The target is an HTH cro/C1-type domain-containing protein from Bacillota, possibly a single domain of it: MPNAYIELIDSLILQRQALKISQRELASAAGISWTEVALMEQKKHMVQLRALLRIAAALNCKLVAVSVE

The starting binder is a nanobody of 121 residues: QVQLQESGGGLVQPGGSLRLSCAASGRPLSSYMASWFRQAPGKEREFVAVAGRTPGFIFYADSVQGRFTVSRDDAKNTVYLQMNSLKPEDTAVYYCAILETSESSPPKVYWGQGTQVTVSS

Predicted complex (target, then binder):
């Protein structure tokens, strides 16, 4: 599992905790299963991009690509 | 168990600077993603800055980009937030947080108690 993916997921976990919402509340807001949120945060598998975009939006985040030097 | 202690807050005039510190005890900070959040009265806690474990994984909220710098000092087990060009809108309680994750247990965030920053003319 790439380090960049791990860091991205960790940043989303921090955001969820900062907003004080549960994994189940996040899943409901993102329109995905609770199990998918739980497995994403445990890093059991890499989630599909569609799910990541829904999760980020539910957390008031956007996903952007930035150039590396 | 990890404990986090923020310090460095205070009252400062607009345009001023402060450096916040977050000292960790119990575990080496280098093993964790570290971040800063803030909460103004009547508002939800909002993201300020993050320093991941991966070199170069450093990001800021748009509202502080170019004015704030997050850094880590692993030898002192401390993360810092240098705040320059402070504005009244930066007034909030600032919290540091670290995230503990593993494949075998749920993620756990450790929060500090917060340090008050007040920017007022």
């Amino acid at each position: 599992m790439p380090n960049a993916y791990i860091e991205l997921i960790d940043s989303l976990i921090l955001q969820r905790q900062a907003l004080k919402i549960s994994q189940r509340e996040l899943a409901s807001a993102a329109g995905i299963s609770w199990t998918e949120v739980a497995l994403m945060e445990q890093k059991k598998h890499m989630v599909q991009l569609r799910a990541l975009l829904r999760i980020a939006a539910a957390l008031n985040c956007k996903l952007v690509a930035v150039s590396v030097e | 168990q990890v404990q986090l202690q923020e310090s460095g807050g205070g009252l400062v005039q607009p345009g001023g600077s402060l450096r916040l510190s977050c000292a960790a005890s119990g575990r080496p900070l280098s093993s964790y993603m570290a971040s800063w959040f803030r909460q103004a009265p009547g508002k939800e806690r909002e993201f300020v800055a993050v320093a991941g474990r991966t070199p170069g994984f450093i990001f800021y909220a748009d509202s502080v980009q170019g004015r704030f710098t997050v850094s880590r000092d692993d030898a002192k087990n401390t993360v810092y937030l240098q705040m320059n060009s402070l504005k009244p809108e930066d007034t909030a309680v600032y919290y540091c947080a670290i995230l503990e994750t593993s494949e075998s247990s749920p993620p756990k965030v450790y929060w500090g108690q917060g340090t008050q920053v007040t920017v007022s003319s």

The structures and binding effects described here all come from computation, and none is measured. Residues are numbered sequentially along each chain, without an antibody numbering scheme.

The site lies mainly along one target helix. It runs from an acidic pair, Glu7 and Asp10, past Ser11 to a largely nonpolar stretch of Ile13, Leu14 and Ala18, bordered by Gln17. A target loop adds Lys43. The starting nanobody meets the acidic end with Arg53, Thr54 and Phe57 of CDR2, while Met33 of CDR1 spans the middle. Its CDR3 residues Leu99, Pro107 and Val109 join framework residues Phe37 and Trp111 over the nonpolar stretch. Each trial is made from, and compared with, the best design so far, called the reference.

Trial 1 changes valine 109 to tyrosine and is expected to reduce affinity sharply. The valine rests against target Leu14 and Gln17, whereas the variant has no reliable binding geometry. A large aromatic ring probably does not fit the space that a short, branched side chain occupies.

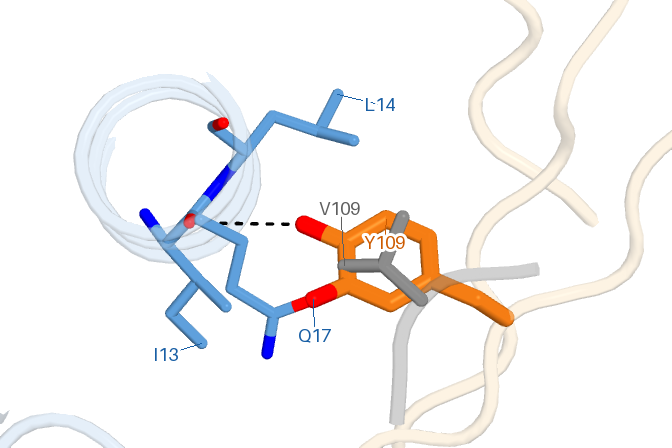
Valine 109 to tyrosine, with the old side chain in gray, the new one in orange, and target Ile13, Leu14 and Gln17 in blue. These views use one predicted model apiece and draw its polar contacts as dashes; the description keeps to bonds found in a majority of the models.

Trial 2 combines threonine 101 to isoleucine with glutamate 103 to serine, and the calculation disfavors the pair. In the reference, Thr101 of CDR3 hydrogen-bonds to target Lys43, and Glu103 only grazes target Lys44. Isoleucine lacks the hydroxyl for such a bond, but the variant cannot be placed with confidence, and neither edit can be blamed alone.

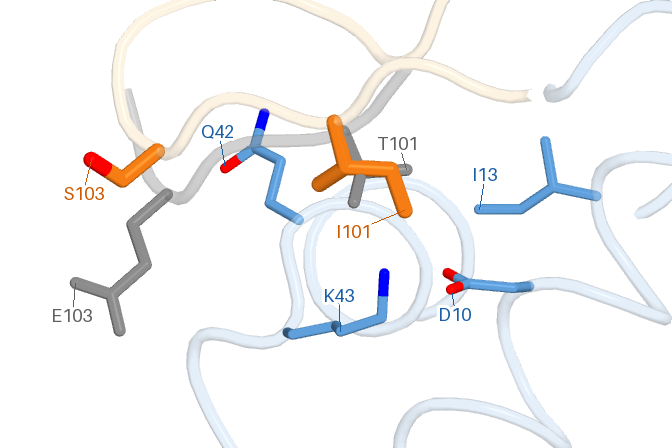
Threonine 101 to isoleucine and glutamate 103 to serine, with target Asp10, Ile13, Gln42 and Lys43.

In trial 3, serine 102 to histidine and glutamate 103 to aspartate leave predicted affinity about the same. Neither residue at binder position 102 makes a lasting contact, and the shorter acid at 103 still only brushes target Lys44. Both positions appear peripheral, and the starting design remains the reference.

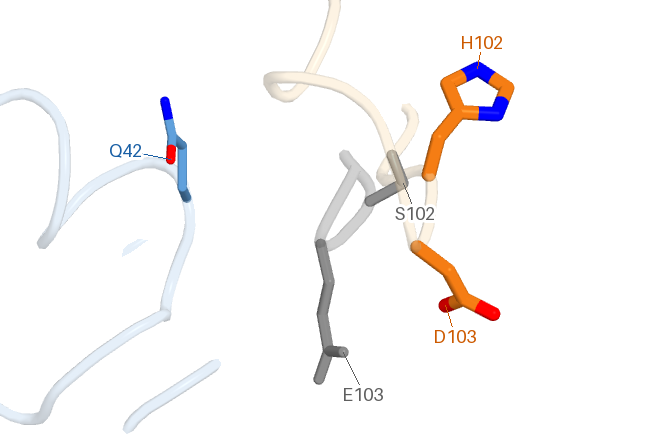
Serine 102 to histidine and glutamate 103 to aspartate, with target Gln42.

Changing arginine 53 to asparagine, in trial 4, is expected to reduce affinity. The arginine forms salt bridges with target Glu7 and Asp10, along with a backbone hydrogen bond to Glu7. No dependable complex emerges for the variant. Short, neutral asparagine may give up the charge pairing without offering enough in return.

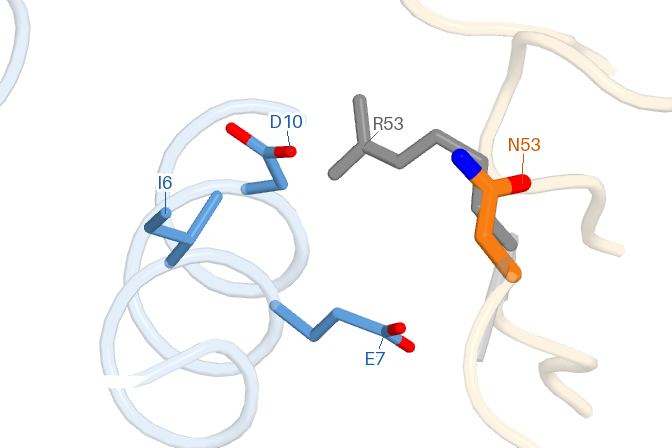
Arginine 53 to asparagine, beside target Ile6, Glu7 and Asp10.

Trial 5 pairs arginine 53 to histidine with valine 109 to leucine and is favored by the calculation. His53 loses the salt bridges but keeps the backbone hydrogen bond to target Glu7, lies against that residue and hydrogen-bonds to Asp10. Leu109 retains valine's contacts with target Leu14 and Gln17 and, being longer, also reaches Ala18.

Elsewhere, binder Ser35 gains contact with target Leu14 and binder Phe57 with target Ser11, while binder Thr54 loses its packing against Glu7. A closer fit along the helix plausibly outweighs the lost charge pairing, although the credit cannot be divided between the edits. Both are carried into the new reference.

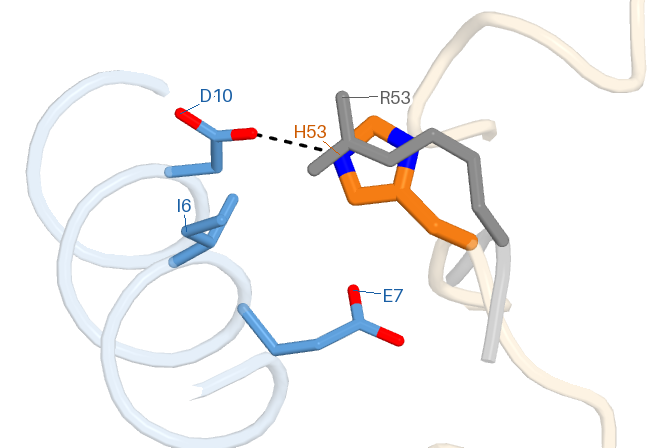
Arginine 53 to histidine, beside target Ile6, Glu7 and Asp10.

Trial 6, glycine 52 to phenylalanine, is strongly disfavored. This CDR2 glycine just reaches target Glu7, and with a ring in its place the binder finds no convincing position. Glycine needs little room and permits unusual backbone angles, and either property may matter here.

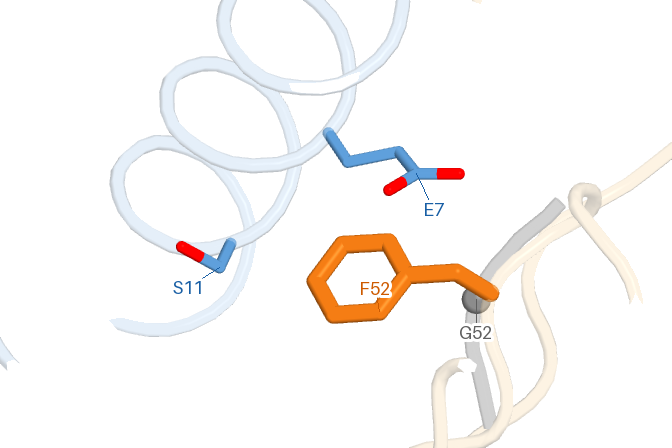
Glycine 52 to phenylalanine, with target Glu7 and Ser11.

For trial 7, glycine 52 to glutamate with threonine 54 to serine, the prediction is reduced affinity. Ser54 preserves threonine's hydrogen bonds to target Glu7, but Glu52 brings a negative charge close to that same acid. The binder shifts, so that its Phe47, Val50 and Pro55 meet target Cys61, Ser11 and Val68, respectively. Meanwhile its Met33 leaves target Ser11 and Leu14, and its His53 loses the bond to Asp10. Repulsion or crowding at position 52 is a likely cause, though the serine may contribute.

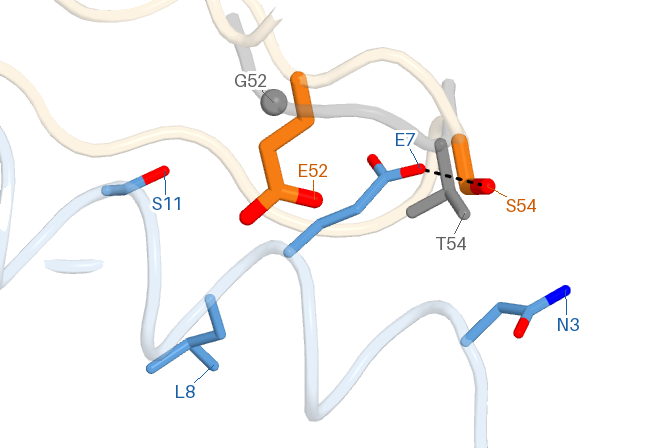
Glycine 52 to glutamate and threonine 54 to serine, with the old binder laid onto the new pose beside target Asn3, Glu7, Leu8 and Ser11.

Trial 8 changes leucine 99 to arginine, and a large loss of affinity is expected. The leucine sits centrally, against target Asp10, Ile13 and Leu14. Arginine could in principle pair with the aspartate, but no reliable complex is found. Burying a long, charged side chain beside two hydrophobic residues probably costs too much.

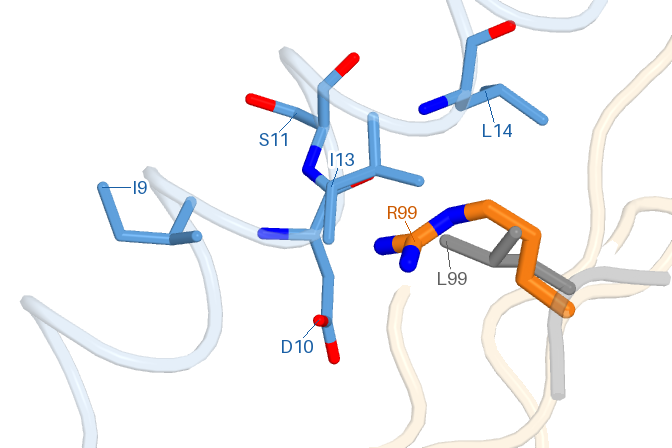
Leucine 99 to arginine, with the variant laid onto the reference pose near target Asp10, Ile13 and Leu14.

Phenylalanine 57 to leucine, in trial 9, is heavily disfavored by the calculation. The ring lies against target Glu7 and Ser11, and without it the binding geometry becomes uncertain. Since leucine is also hydrophobic, the result suggests that the ring's breadth and flatness matter.

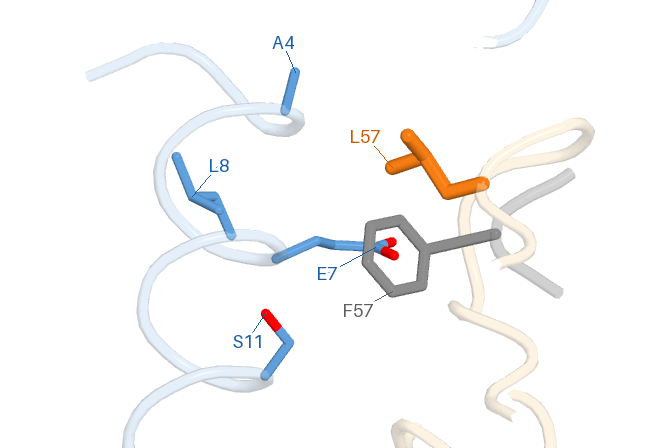
Phenylalanine 57 to leucine, with target Ala4, Glu7, Leu8 and Ser11.

Trial 10 joins leucine 99 to methionine with threonine 101 to phenylalanine and is expected to reduce affinity greatly. In this reference, Thr101 only skims target Asp10, Ile13 and Lys43, next to the patch covered by binder Leu99. The variant cannot be positioned reliably. Flexible methionine may fill the patch less well, or the new ring may crowd its edge, and the trial does not distinguish the two.

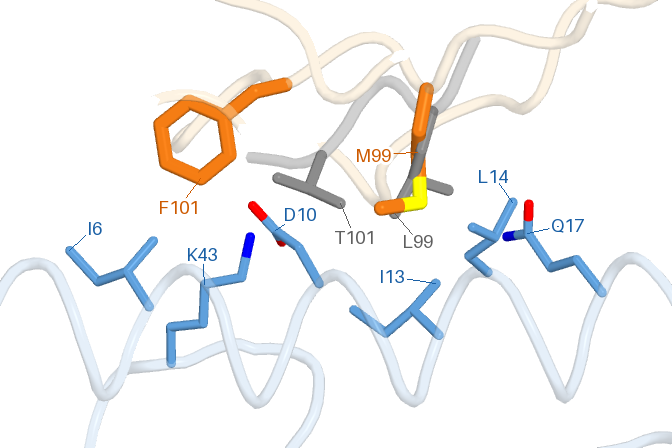
Leucine 99 to methionine and threonine 101 to phenylalanine, with target Asp10, Ile13, Leu14 and Lys43.

In trial 11, leucine 109 to aspartate causes a steep fall in predicted affinity. The leucine's contacts with target Leu14, Gln17 and Ala18 give way to a poorly defined complex. A carboxylate is costly to remove from water, and these residues offer no positive charge in compensation, which probably explains the loss.

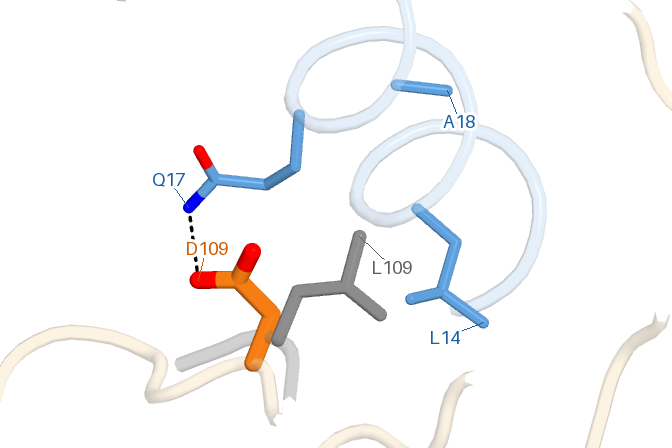
Leucine 109 to aspartate, with target Leu14, Gln17 and Ala18.

Trial 12 introduces serine 35 to phenylalanine and glutamate 103 to threonine, a combination the calculation strongly disfavors. The binder's small Ser35, in CDR1, abuts target Leu14, whereas its Glu103 has only glancing contact with target Gln42 and Lys44. The variant yields no trustworthy arrangement. Crowding around Leu14 seems the likelier cause, but the edits are not tested separately.

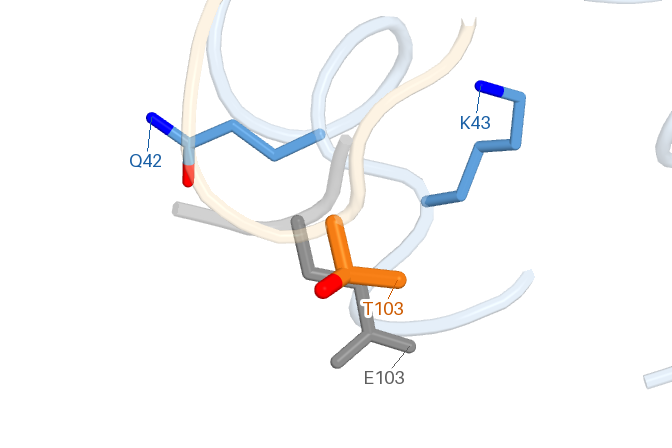
Glutamate 103 to threonine, with the variant laid onto the reference pose near target Gln42 and Lys43.

Trial 13, proline 107 to arginine, is expected to leave affinity essentially unchanged. Arg107 keeps proline's contact with target Ile13 and its backbone hydrogen bond to Gln17, and adds a salt bridge to Asp10. Binder Leu109 also gains a backbone hydrogen bond to Gln17. However, the arginine approaches the like charge of target Lys43, and binder His53 loses its bond to Asp10. Gains and losses appear to cancel, and the edit is not kept.

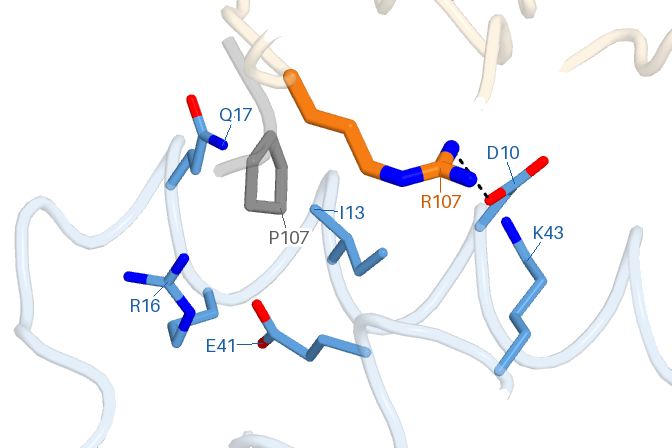
Proline 107 to arginine, with target Asp10, Ile13, Gln17 and Lys43.

Together, leucine 99 to asparagine and leucine 109 to glutamine in trial 14 are strongly disfavored. Both leucines touch target Leu14, and between them they also cover Ile13 and Ala18. With polar amides in their place, no clear binding mode remains, presumably because much of the hydrophobic contact is gone.

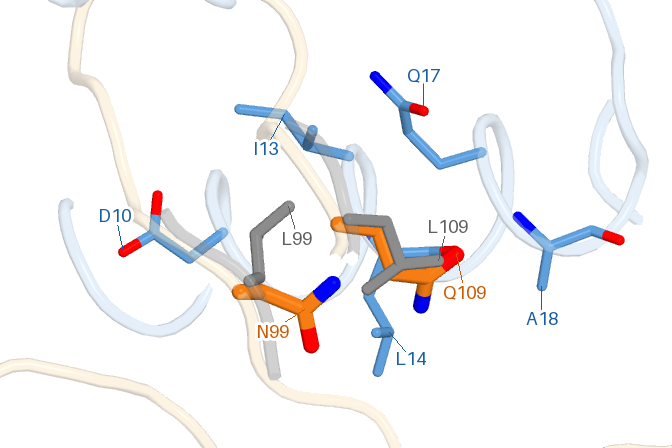
Leucine 99 to asparagine and leucine 109 to glutamine, with the variant laid onto the reference pose near target Ile13, Leu14, Gln17 and Ala18.

Trial 15 changes phenylalanine 57 to serine and is expected to reduce affinity severely. Serine has little surface with which to replace the ring against target Glu7 and Ser11, and the variant's placement is uncertain. Taken with the leucine result, this points to a need for a large aromatic face.

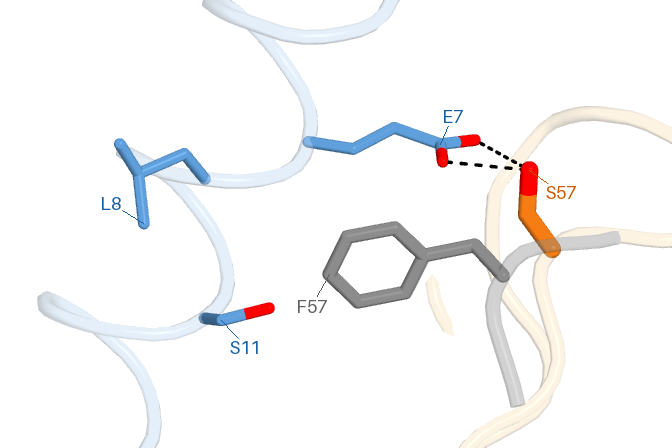
Phenylalanine 57 to serine, with target Glu7, Leu8 and Ser11.

In trial 16, threonine 101 to histidine and serine 102 to arginine are expected to enhance affinity. Where threonine makes only marginal contact, His101 rests on target Asp10 and hydrogen-bonds to both Asp10 and Lys43. Arg102, like the serine before it, has no steady partner on the target. Binder Leu109 gains a backbone hydrogen bond to target Gln17. The histidine's bonds offer a possible explanation, but a paired change cannot establish it. Both edits enter the reference.

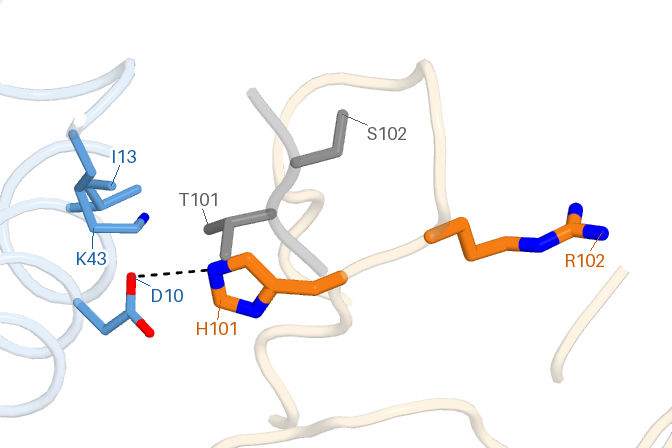
Threonine 101 to histidine and serine 102 to arginine, with target Asp10, Ile13 and Lys43.

Trial 17 couples threonine 54 to asparagine with phenylalanine 57 to methionine and is disfavored by a wide margin. Binder Thr54 touches target Asn3 and holds Glu7 through hydrogen bonds, while binder Phe57 covers Glu7 and Ser11. The variant has no well-defined complex. Loss of the ring would fit the other results at position 57, although the asparagine may also disturb the bonds to Glu7.

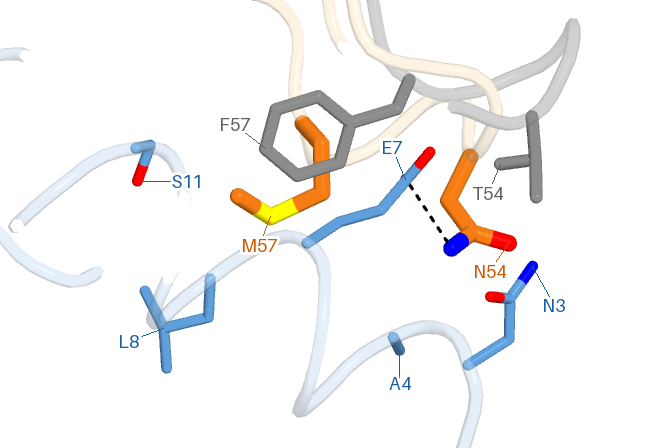
Threonine 54 to asparagine and phenylalanine 57 to methionine, with target Asn3, Glu7, Leu8 and Ser11.

Trial 18 changes histidine 101 to threonine and is expected to enhance affinity, giving a new reference. The restored threonine only grazes target Asp10, and histidine's hydrogen bonds to Asp10 and Lys43 disappear, so the contacts do not explain the gain. This design differs from that of trial 5 only by Arg102, which points to the arginine as the useful edit of trial 16. It may act indirectly, through loop shape or longer-range electrostatics.

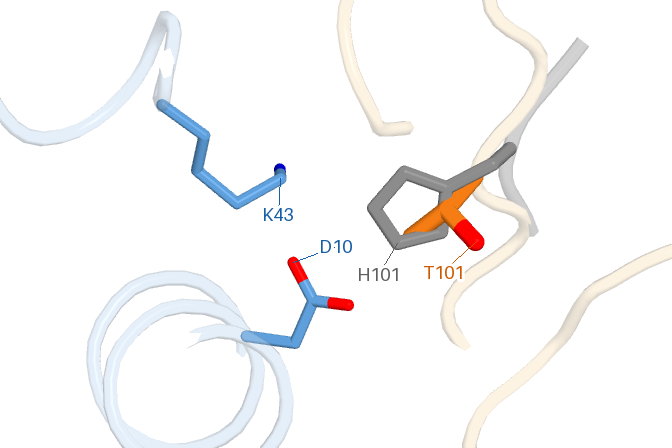
Histidine 101 to threonine, with target Asp10 and Lys43.

The design from trial 18 is the best overall and is strongly favored over the start, with a confidently predicted interface. It carries arginine 53 to histidine, serine 102 to arginine and valine 109 to leucine.

Its sequence is: QVQLQESGGGLVQPGGSLRLSCAASGRPLSSYMASWFRQAPGKEREFVAVAGHTPGFIFYADSVQGRFTVSRDDAKNTVYLQMNSLKPEDTAVYYCAILETRESSPPKLYWGQGTQVTVSS

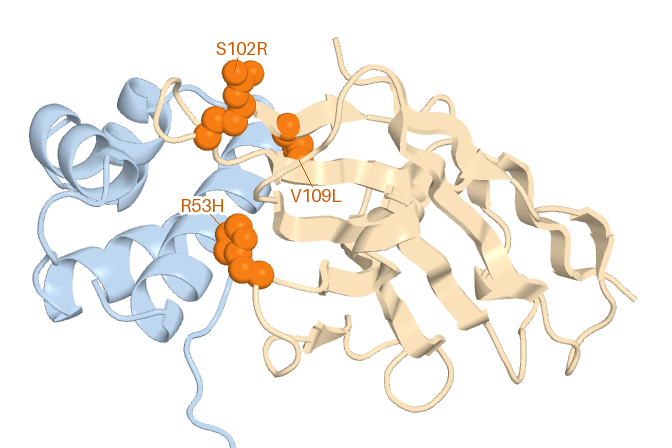
The final complex, with the target in pale blue, the binder in pale orange and the side chains that differ from the start as orange spheres.

Against this target, the predictions favor close nonpolar packing around Ile13, Leu14 and Ala18. Binder leucines at 99 and 109 supply it, supported by Met33, a small Ser35, Phe37, Pro107 and Trp111, with backbone hydrogen bonds linking positions 107 and 109 to target Gln17. Around target Glu7 and Asp10, the favored binder has glycine at 52, hydrogen-bonding histidine and threonine at 53 and 54, and the phenylalanine ring at 57. At the edge of the interface, it has threonine at 101 and arginine at 102.

The calculations argue against charged or polar residues at binder positions 99 and 109, aromatic bulk at 52 or 109 and probably at 35, an acid facing target Glu7, and removal of the ring at 57. Added salt bridges or hydrogen bonds to target Asp10 do not by themselves improve predicted affinity, which appears to depend more on how well the side chains fit along the helix.